Student: What is the target, and where does the antibody sit on it?

Tutor: It is a PIN domain-containing protein from Nostocales. The site is mostly helical, with some loop and strand residues. The structures are computed, not measured, and each verdict on binding is a prediction from a modeled interface score.

Student: The target sequence is: MTAILDISFLVATVDIKDENYGRILDVIVDSKEVLVLPTTVLPEVCHLLASRLGYPTTKQVLTELAHSNVIIEGIDKTDLKRVTEILDQYTDSKLNFVDATIVAIAERMNITKIFTLNKPIFSIISPQHCAGFEIFPE

The starting antibody Fv is: VH: QVQLVQSGAEVKKPGSSVKVSCKASGYNITDYATHWVRQAPGQGLEWMGIIYPDDGVAYYNQRFKGRVTITADESTSTAYMELSSLRSEDTAVYYCARSEEFGIYPDYWGQGTLVTVSS VL: DIVMTQTPLSLSVTPGQPASISCRSSQSLENQIFGDYLHWYLQKPGQSPQLLIYKVSNRDSGVPDRFSGSGSGTDFTLKISRVEAEDVGVYYCMQTLRPRLTFGQGTKLEIK

Predicted structure:
């Protein structure tokens, strides 16, 4: 089983002060999922970690991600074409570029689980490869 | 050199308060959290709480809720722990310890401050 | 709360012999992204605790390689391959996964 990590989930996992820290841990402490982290989420993750916890902490988190078993997944031109289709389809929502890259990666890798605190965005999506995303934490 | 130097030993009466200081040197205290940990005579270590000096947010062990206040002063590079309504069971050595804000395991410890509560 | 249980609570070792200390947690300490949040400390007589091993198996700077840590999930072990006189003291495991942060009861190591 495989799950994709988004910005909000990863940041909350690092920051013990986050009000969602306990809910996030409940998802990943007993999880057996293979975790995928889109490279497109990293810029905002680094920005949020630096503003909340400072640069030394941000550097340590990146170091630990680099040594982890998390799969780091980039996008290519085929993904980018799919992203433009998704952005066009959901023009009236708050779905942004990074959200669209998560959907595109999930579709081509056949991933149905999204680890996010942004349930409203992902719950409205009708992905091409399944009936809808399973969103955690609930 | 990372160093944490604590205030000296104190003898207190039941019902009073104590405030222990912890002066940090050799690092920027806004980049690290500070823990407080105590050890009653012949006993193990007990975590009391943590403060993040950059925003001043403190988190407490609920067993001390209402009696412990943890603060920090960036300008003097000093953290403080105040324990109120002292009882004889609060007789312990009190340690401050530094940690990174991620992983939050203490890496450098102060020398400890003995607080004796007796009537 | 995550309860940390150490065994044995006391051990007496002939210099040059190995020692092994067990730490068990009441809940898994594994963050699937960042690993297990289990650490080991030594408190030598009359001293403050000092970090030995962080996140299961990483020796802190200056810690001799005769100290090693292993384990995952709920079961963790600290090993000393050849005990020396300077290793005397009380060993603590600590979890930092979930507040309230907790230590094991301690294991007193003595030389025979």
């Amino acid at each position: 089983m495989t799950a994709i990590l988004d910005i909000s989930f990863l940041v909350a996992t690092v920051d013990i002060k986050d009000e969602n820290y306990g809910r996030i841990l409940d998802v990943i402490v007993d999880s057996k999922e293979v975790l995928v982290l889109p490279t497109t989420v990293l810029p905002e993750v680094c920005h949020l970690l630096a503003s909340r916890l400072g640069y030394p902490t941000t550097k340590q988190v990146l170091t630990e991600l680099a040594h982890s078993n998390v799969i780091i997944e980039g996008i290519d031109k085929t993904d980018l074409k799919r992203v433009t289709e998704i952005l066009d389809q959901y023009t009236d929502s708050k779905l942004n570029f990074v959200d669209a890259t998560i959907v595109a990666i999930a579709e081509r890798m056949n991933i149905t689980k999204i680890f996010t605190l942004n349930k409203p965005i992902f719950s409205i999506i009708s992905p091409q490869h399944c009936a809808g995303f399973e969103i955690f934490p609930e | 050199q990372v160093q944490l130097v604590q205030s000296g030993a104190e003898v207190k009466k039941p019902g009073s308060s104590v405030k222990v200081s912890c002066k940090a040197s050799g690092y920027n205290i806004t980049d690290y959290a500070t823990h407080w940990v105590r050890q009653a005579p012949g006993q193990g270590l007990e975590w009391m709480g943590i403060i993040y000096p950059d925003d001043g947010v403190a988190y407490y062990n609920q067993r001390f809720k209402g009696r412990v206040t943890i603060t920090a002063d960036e300008s003097t590079s000093t953290a403080y722990m105040e324990l109120s309504s002292l009882r004889s069971e609060d007789t312990a050595v009190y340690y401050c310890a530094r940690s990174e804000e991620f992983g939050i395991y203490p890496d450098y410890w102060g020398q400890g401050t003995l607080v004796t509560v007796s009537s | 709360d995550i309860v940390m249980t150490q065994t044995p609570l006391s051990l007496s070792v002939t210099p040059g012999q190995p020692a092994s200390i067990s730490c068990r947690s009441s809940q898994s300490l594994e963050n699937q992204i960042f690993g297990d949040y289990l650490h080991w400390y030594l408190q030598k007589p009359g001293q403050s605790p000092q970090l030995l091993i962080y996140k299961v198996s990483n020796r802190d700077s200056g810690v001799p390689d005769r100290f090693s840590g292993s384990g995952s999930g709920t079961d963790f072990t600290l090993k000393i391959s050849r005990v020396e006189a300077e290793d005397v003291g009380v060993y603590y495991c600590m979890q930092t996964l979930r507040p309230r942060l907790t230590f094991g009861q301690g294991t007193k190591l003595e030389i025979k």

I label antibody residues HC for heavy chain or LC for light chain, numbered sequentially along each. Unlabeled residues are the target's.

The starting design is our first reference. In CDR-L3, LC P99 rests against I16. What does LC P99->L do?

Tutor: It is predicted to be neutral, so the reference stays. Leucine meets the same I16, while HC E100 loses a hydrogen bond to Q60. The larger side chain seems to find nothing extra to grip.

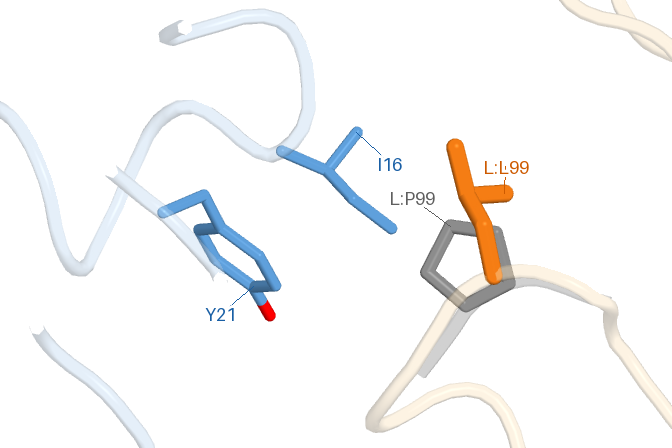
LC P99->L beside I16 and Y21, with the old side chain gray, the new one orange and target residues blue. In every panel, a dashed line is a polar contact in that particular model; only those that persist from model to model count as bonds in the text.

Student: HC Y59 in CDR-H2 lies against K17 and hydrogen-bonds to its backbone, while HC G103 in CDR-H3 has no lasting contact. How about HC Y59->D with HC G103->L?

Tutor: That design ranks better and becomes the reference. The aspartate makes no lasting contact, and the leucine only grazes Q60 and E64. K17 switches its salt bridge from HC D55 to HC E101. That rearrangement may help, but neither mutation can be credited alone.

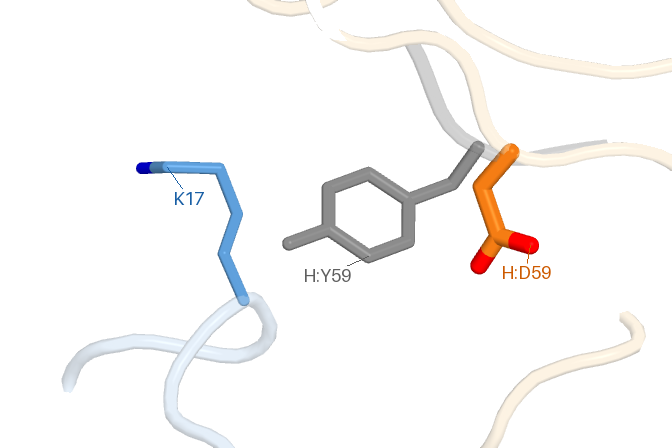
HC Y59->D beside target K17.

Student: LC I33 in CDR-L1 nestles against L5 and L10, and LC T96 in CDR-L3 brushes I16. What about LC I33->T with LC T96->S?

Tutor: The pair is predicted to destabilize the complex greatly and is dropped. Serine still brushes I16, but threonine only skims L5, L35, L65, S68 and V70, and LC Q32 stops packing against S31. A smaller, polar residue probably fills this hydrophobic pocket poorly, though the serine could share the blame.

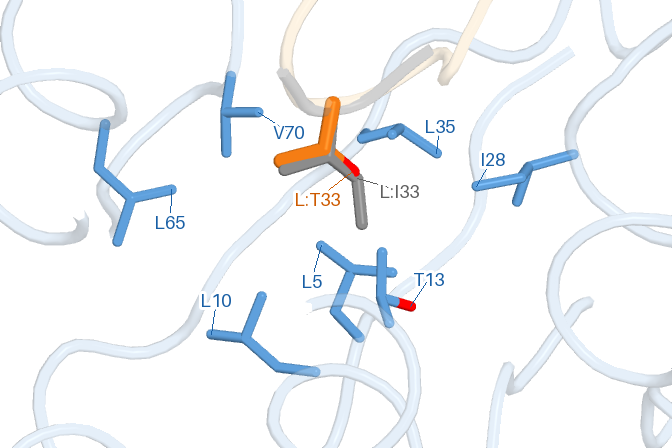
LC I33->T among L5, L10, I28, L35 and V70.

Student: HC E100 in CDR-H3 now just reaches Q60. What happens with HC E100->F?

Tutor: It is computed to be favorable and joins the reference. The ring lies against P56 and Q60. Elsewhere, the HC E101 backbone gains a hydrogen bond to T57, LC N31 gains one to T13, and LC Q32 meets K32. An aromatic face likely suits the nonpolar proline better than a carboxylate, which is costly to take out of water.

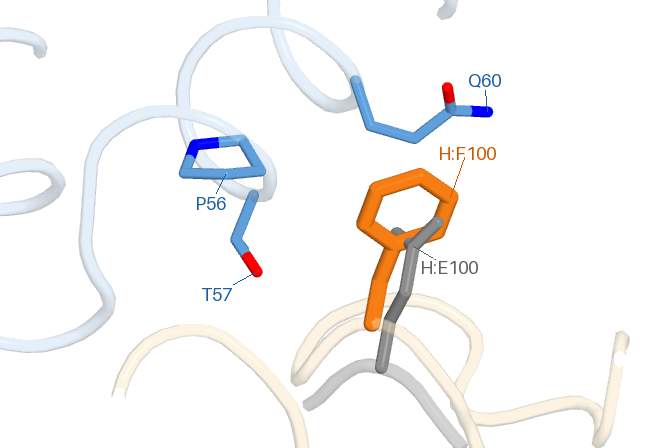
HC E100->F with P56, T57 and Q60.

Student: HC D54 in CDR-H2 lightly contacts K17 and R52, as LC Y37 in CDR-L1 does T13 and Y21. How do HC D54->T and LC Y37->R fare together?

Tutor: They rank far worse, and neither is kept. Threonine packs against R52 and L53 and hydrogen-bonds to the R52 backbone, while arginine only skims T13 and Y21. However, HC I104 leaves I16, LC Q32 loses its packing with I28, LC N31 loses its T13 bond, and HC E101 sits near the like-charged D15. These scattered costs seem to outweigh the local gain.

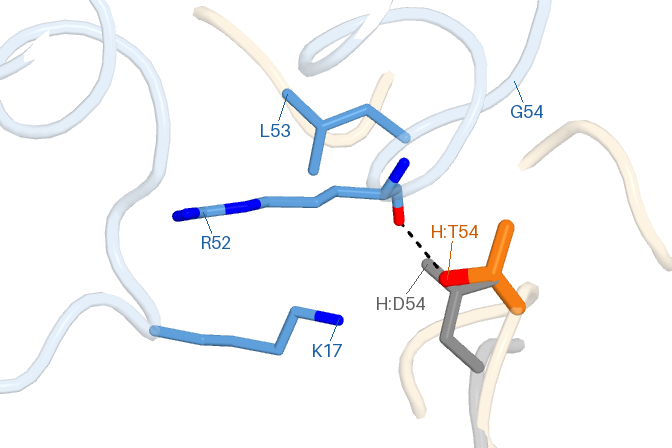
HC D54->T near K17, R52 and L53.

Student: HC V57 in CDR-H2 grazes K17. LC F34 in CDR-L1 is surrounded by L10, T13, V14, V61, E64 and L65. What of HC V57->Q with LC F34->W?

Tutor: The score is about level, so the reference holds. Glutamine has no stable contact. Tryptophan keeps most of the packing and hydrogen-bonds to T13, while LC N31 loses its own bond there. One bond may simply replace another.

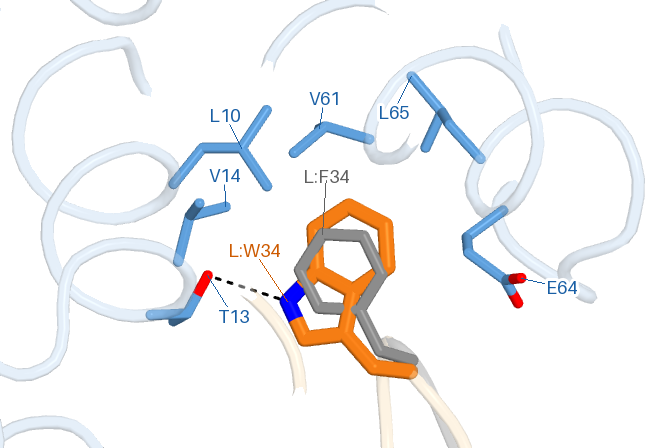
LC F34->W among L10, T13, V14, V61, E64 and L65.

Student: In the reference, LC I33 touches L5, F9, L10 and I28. LC K55 in CDR-L2 both packs and forms a salt bridge with E64. What about LC I33->F with LC K55->R?

Tutor: This design is far inferior by the score and is set aside. Phenylalanine additionally reaches T13, L35 and V70, but neighboring LC F34 loses L10 and V61. Arginine keeps the salt bridge without the packing. The bulkier ring may displace its neighbor, although the two mutations are not separated.

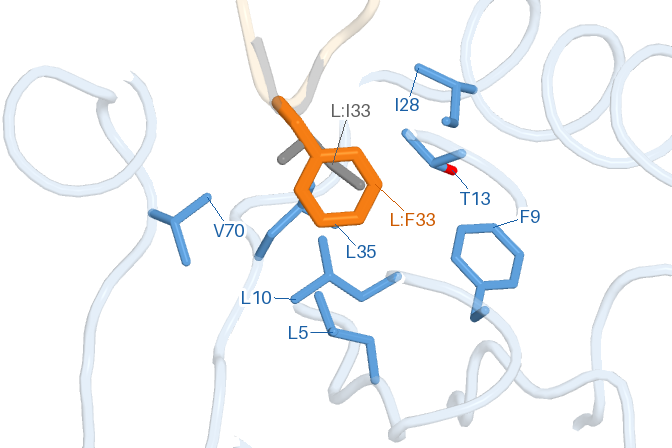
LC I33->F among L5, F9, L10, T13, I28, L35 and V70.

Student: In CDR-L1, LC E30 sits loosely by I28, V29 and K32, and LC N31 hydrogen-bonds to T13. What follows from LC E30->Y with LC N31->H?

Tutor: Together they are predicted to stabilize the complex, and both enter the reference. LC Y30 makes a backbone-to-backbone hydrogen bond with target D30. Histidine keeps the T13 bond and adds packing against T13 and I28. LC Q32 loses its S31 bond and K32 contact, and LC I33 loses L10. The loop plausibly settles better overall, with the credit belonging to the pair.

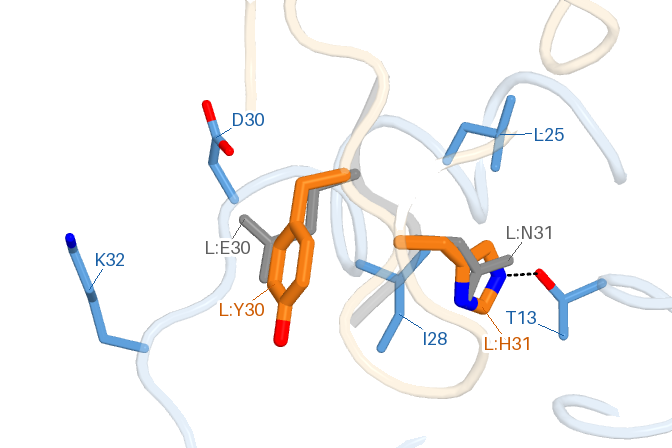
LC N31->H and LC E30->Y with target T13, I28, D30 and K32.

Student: LC L97 in CDR-L3 leans on L25, and its backbone hydrogen-bonds to Y21. And LC L97->R?

Tutor: It is predicted to be strongly deleterious, so leucine stays. Arginine retains both contacts, yet LC S28 and LC Y30 lose their hydrogen bonds to target D30, and LC K55 loses its packing with E64. A long, charged side chain beside nonpolar L25 may disturb how CDR-L1 sits.

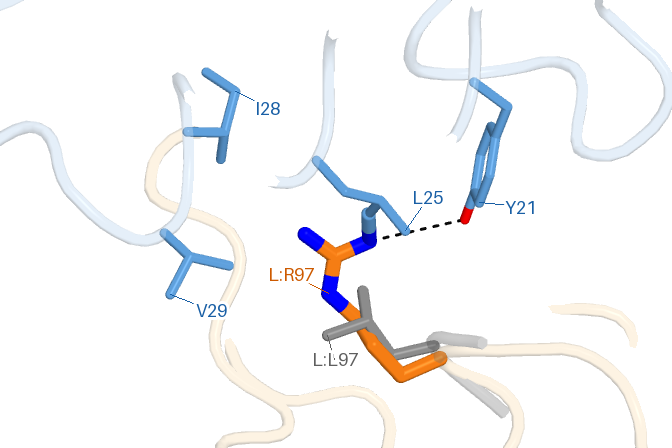
LC L97->R near Y21, L25, I28 and V29.

Student: LC Q32 in CDR-L1 fits against I28, S31 and L35, with hydrogen bonds to the backbones of I28 and E33. What does LC Q32->N change?

Tutor: It ranks about the same and is not adopted. Asparagine preserves those contacts and adds hydrogen bonds to S31. Such bonds replace ones to water, which may explain the lack of a net gain.

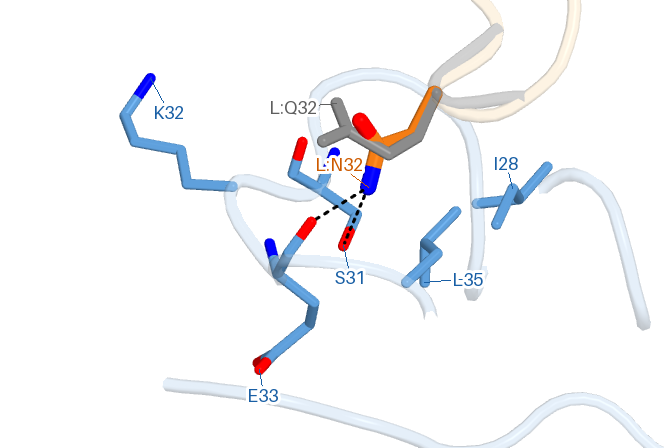
LC Q32->N with I28, S31, E33 and L35.

Student: HC D31 in CDR-H1 contacts P56, and HC Y52 in CDR-H2 covers I16 and K17. How about HC D31->V with HC Y52->D?

Tutor: The combination is computed to be unfavorable, leaving the reference unchanged. Valine still meets P56. Aspartate stays against K17 and forms a salt bridge with it, but gives up I16. The charge pair may not repay the lost aromatic packing, though valine's part is unknown.

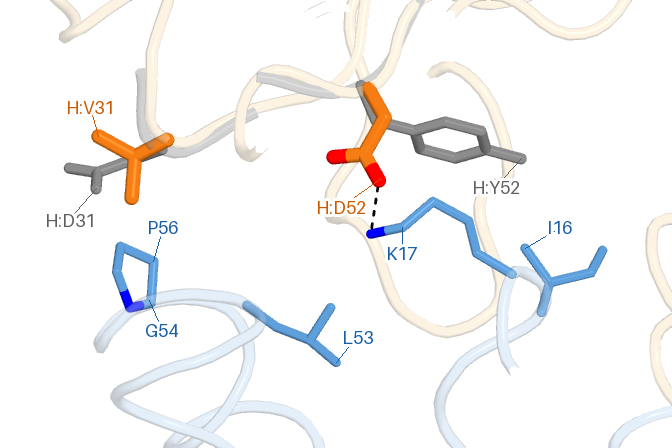
HC D31->V and HC Y52->D with I16, K17 and P56.

Student: Suppose that tyrosine on I16 and K17 changes by HC Y52->F, alongside LC F34->W. LC F34 currently touches L10, V14, E64 and L65.

Tutor: The prediction is neutral, and neither is carried forward. Phenylalanine keeps I16 and K17, suggesting that the hydroxyl is dispensable. Tryptophan adds V61 and bonds to T13, while LC H31 loses its T13 bond.

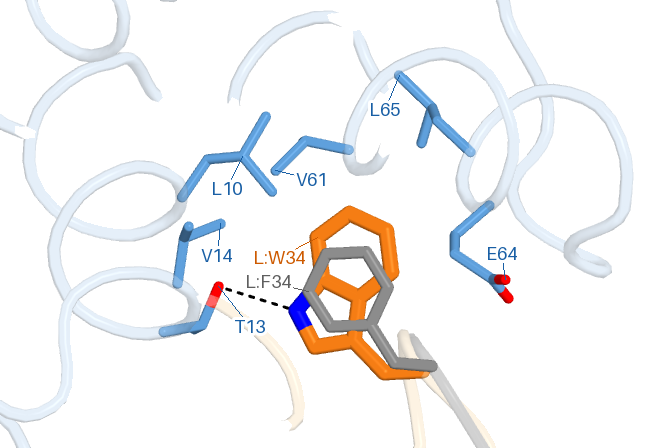
LC F34->W with L10, T13, V14, V61, E64 and L65.

Student: LC R98 in CDR-L3 lies along L25 and forms a salt bridge with D26. What if LC R98->Y accompanies LC F34->W in that same pocket?

Tutor: The design is about even with the reference, which stands. Tyrosine keeps L25 without the salt bridge, and tryptophan again takes over the T13 bond from LC H31. The D26 bridge appears to matter little, unless tryptophan masks its loss.

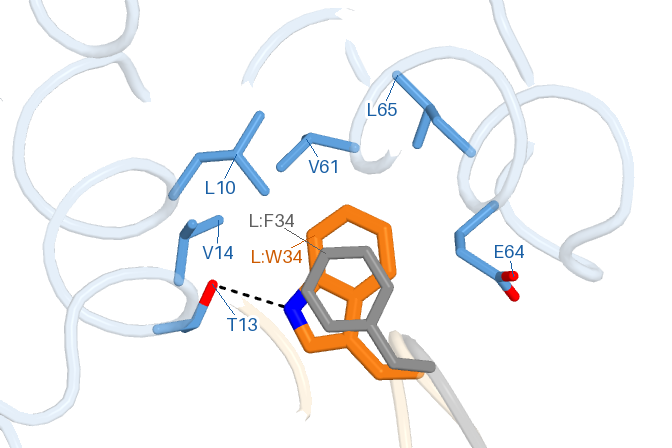
Target L10, T13, V14, V61, E64 and L65 around LC F34->W.

Student: And LC Q32->N with LC F34->W, changing the residue against I28, S31 and L35 and the one against L10, V14, E64 and L65?

Tutor: There is no clear change in rank, so the reference remains. Asparagine bonds to S31 and tryptophan to T13, while LC H31 loses its T13 bond and LC R98 its D26 bridge. Gains and losses seem to cancel.

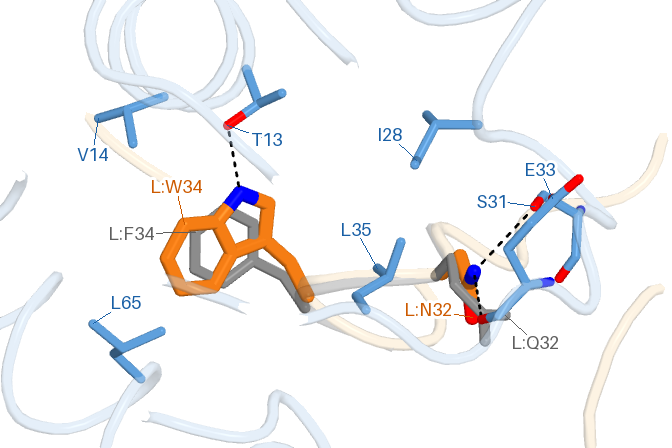
LC F34->W and LC Q32->N with T13, V14, I28, S31, L35 and L65.

Student: What about LC F34->I alone, replacing the ring that contacts L10, V14, E64 and L65?

Tutor: It is inferior by the score and is discarded. Isoleucine only grazes V14 and E64, though HC Y105 gains a hydrogen bond to Q60. Since phenylalanine and tryptophan both span this pocket, it likely needs a large ring's reach as well as hydrophobicity.

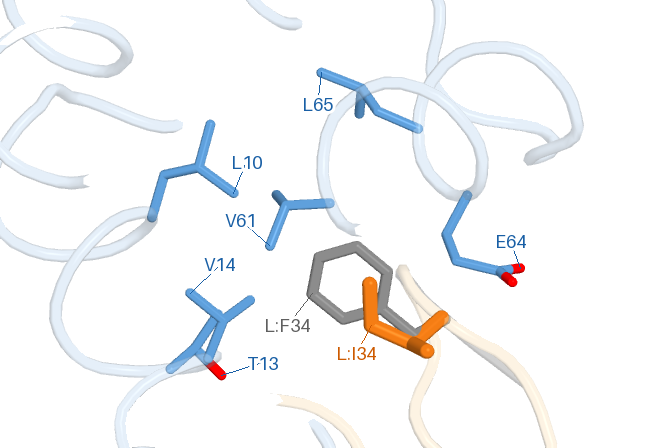
LC F34->I among L10, V14, E64 and L65.

Student: Which design is best overall?

Tutor: The one carrying HC Y59->D, HC E100->F, HC G103->L, LC E30->Y and LC N31->H. It ranks far better than the start, and its interface is predicted with confidence, though real binding is unknown.

Its sequence is: VH: QVQLVQSGAEVKKPGSSVKVSCKASGYNITDYATHWVRQAPGQGLEWMGIIYPDDGVADYNQRFKGRVTITADESTSTAYMELSSLRSEDTAVYYCARSFEFLIYPDYWGQGTLVTVSS VL: DIVMTQTPLSLSVTPGQPASISCRSSQSLYHQIFGDYLHWYLQKPGQSPQLLIYKVSNRDSGVPDRFSGSGSGTDFTLKISRVEAEDVGVYYCMQTLRPRLTFGQGTKLEIK

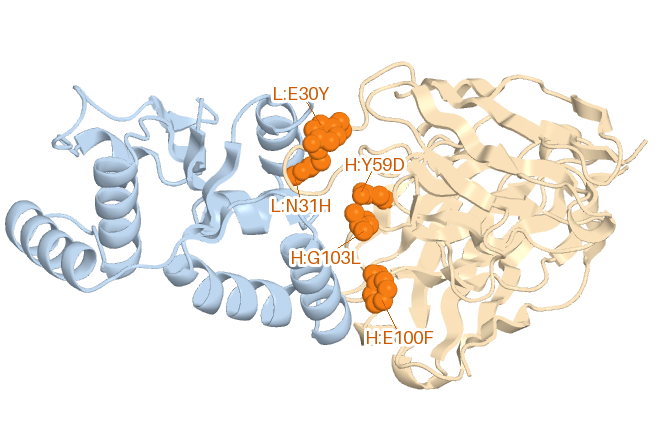
The final complex, with the target pale blue, the binder pale orange and side chains that differ from the start as orange spheres.

Student: So what does this target want from a binder?

Tutor: The predictions favor closely fitted nonpolar side chains. In CDR-L1, that means LC I33 against L5, I28, L35 and V70, and an aromatic ring at LC 34 against L10, V14 and L65. LC Y30 and LC H31 are favored as a pair, with either glutamine or asparagine at LC 32 bonding to the target backbone.

In CDR-H3, HC F100 against P56 and Q60 is the one isolated gain, while HC L103 is favored together with HC D59. HC F102, spanning V14, Q60, V61 and E64, and HC E101, paired with K17, also carry the modeled interface, though neither is varied. The predictions further favor keeping a ring at HC 52 and leucine at LC 97.

They disfavor arginine at LC 97 and isoleucine at LC 34. On evidence from paired mutations, they also discourage a smaller polar or bulkier residue at LC 33, aspartate at HC 52, and HC T54 combined with LC R37. An added hydrogen bond or salt bridge is not expected to pay for lost packing.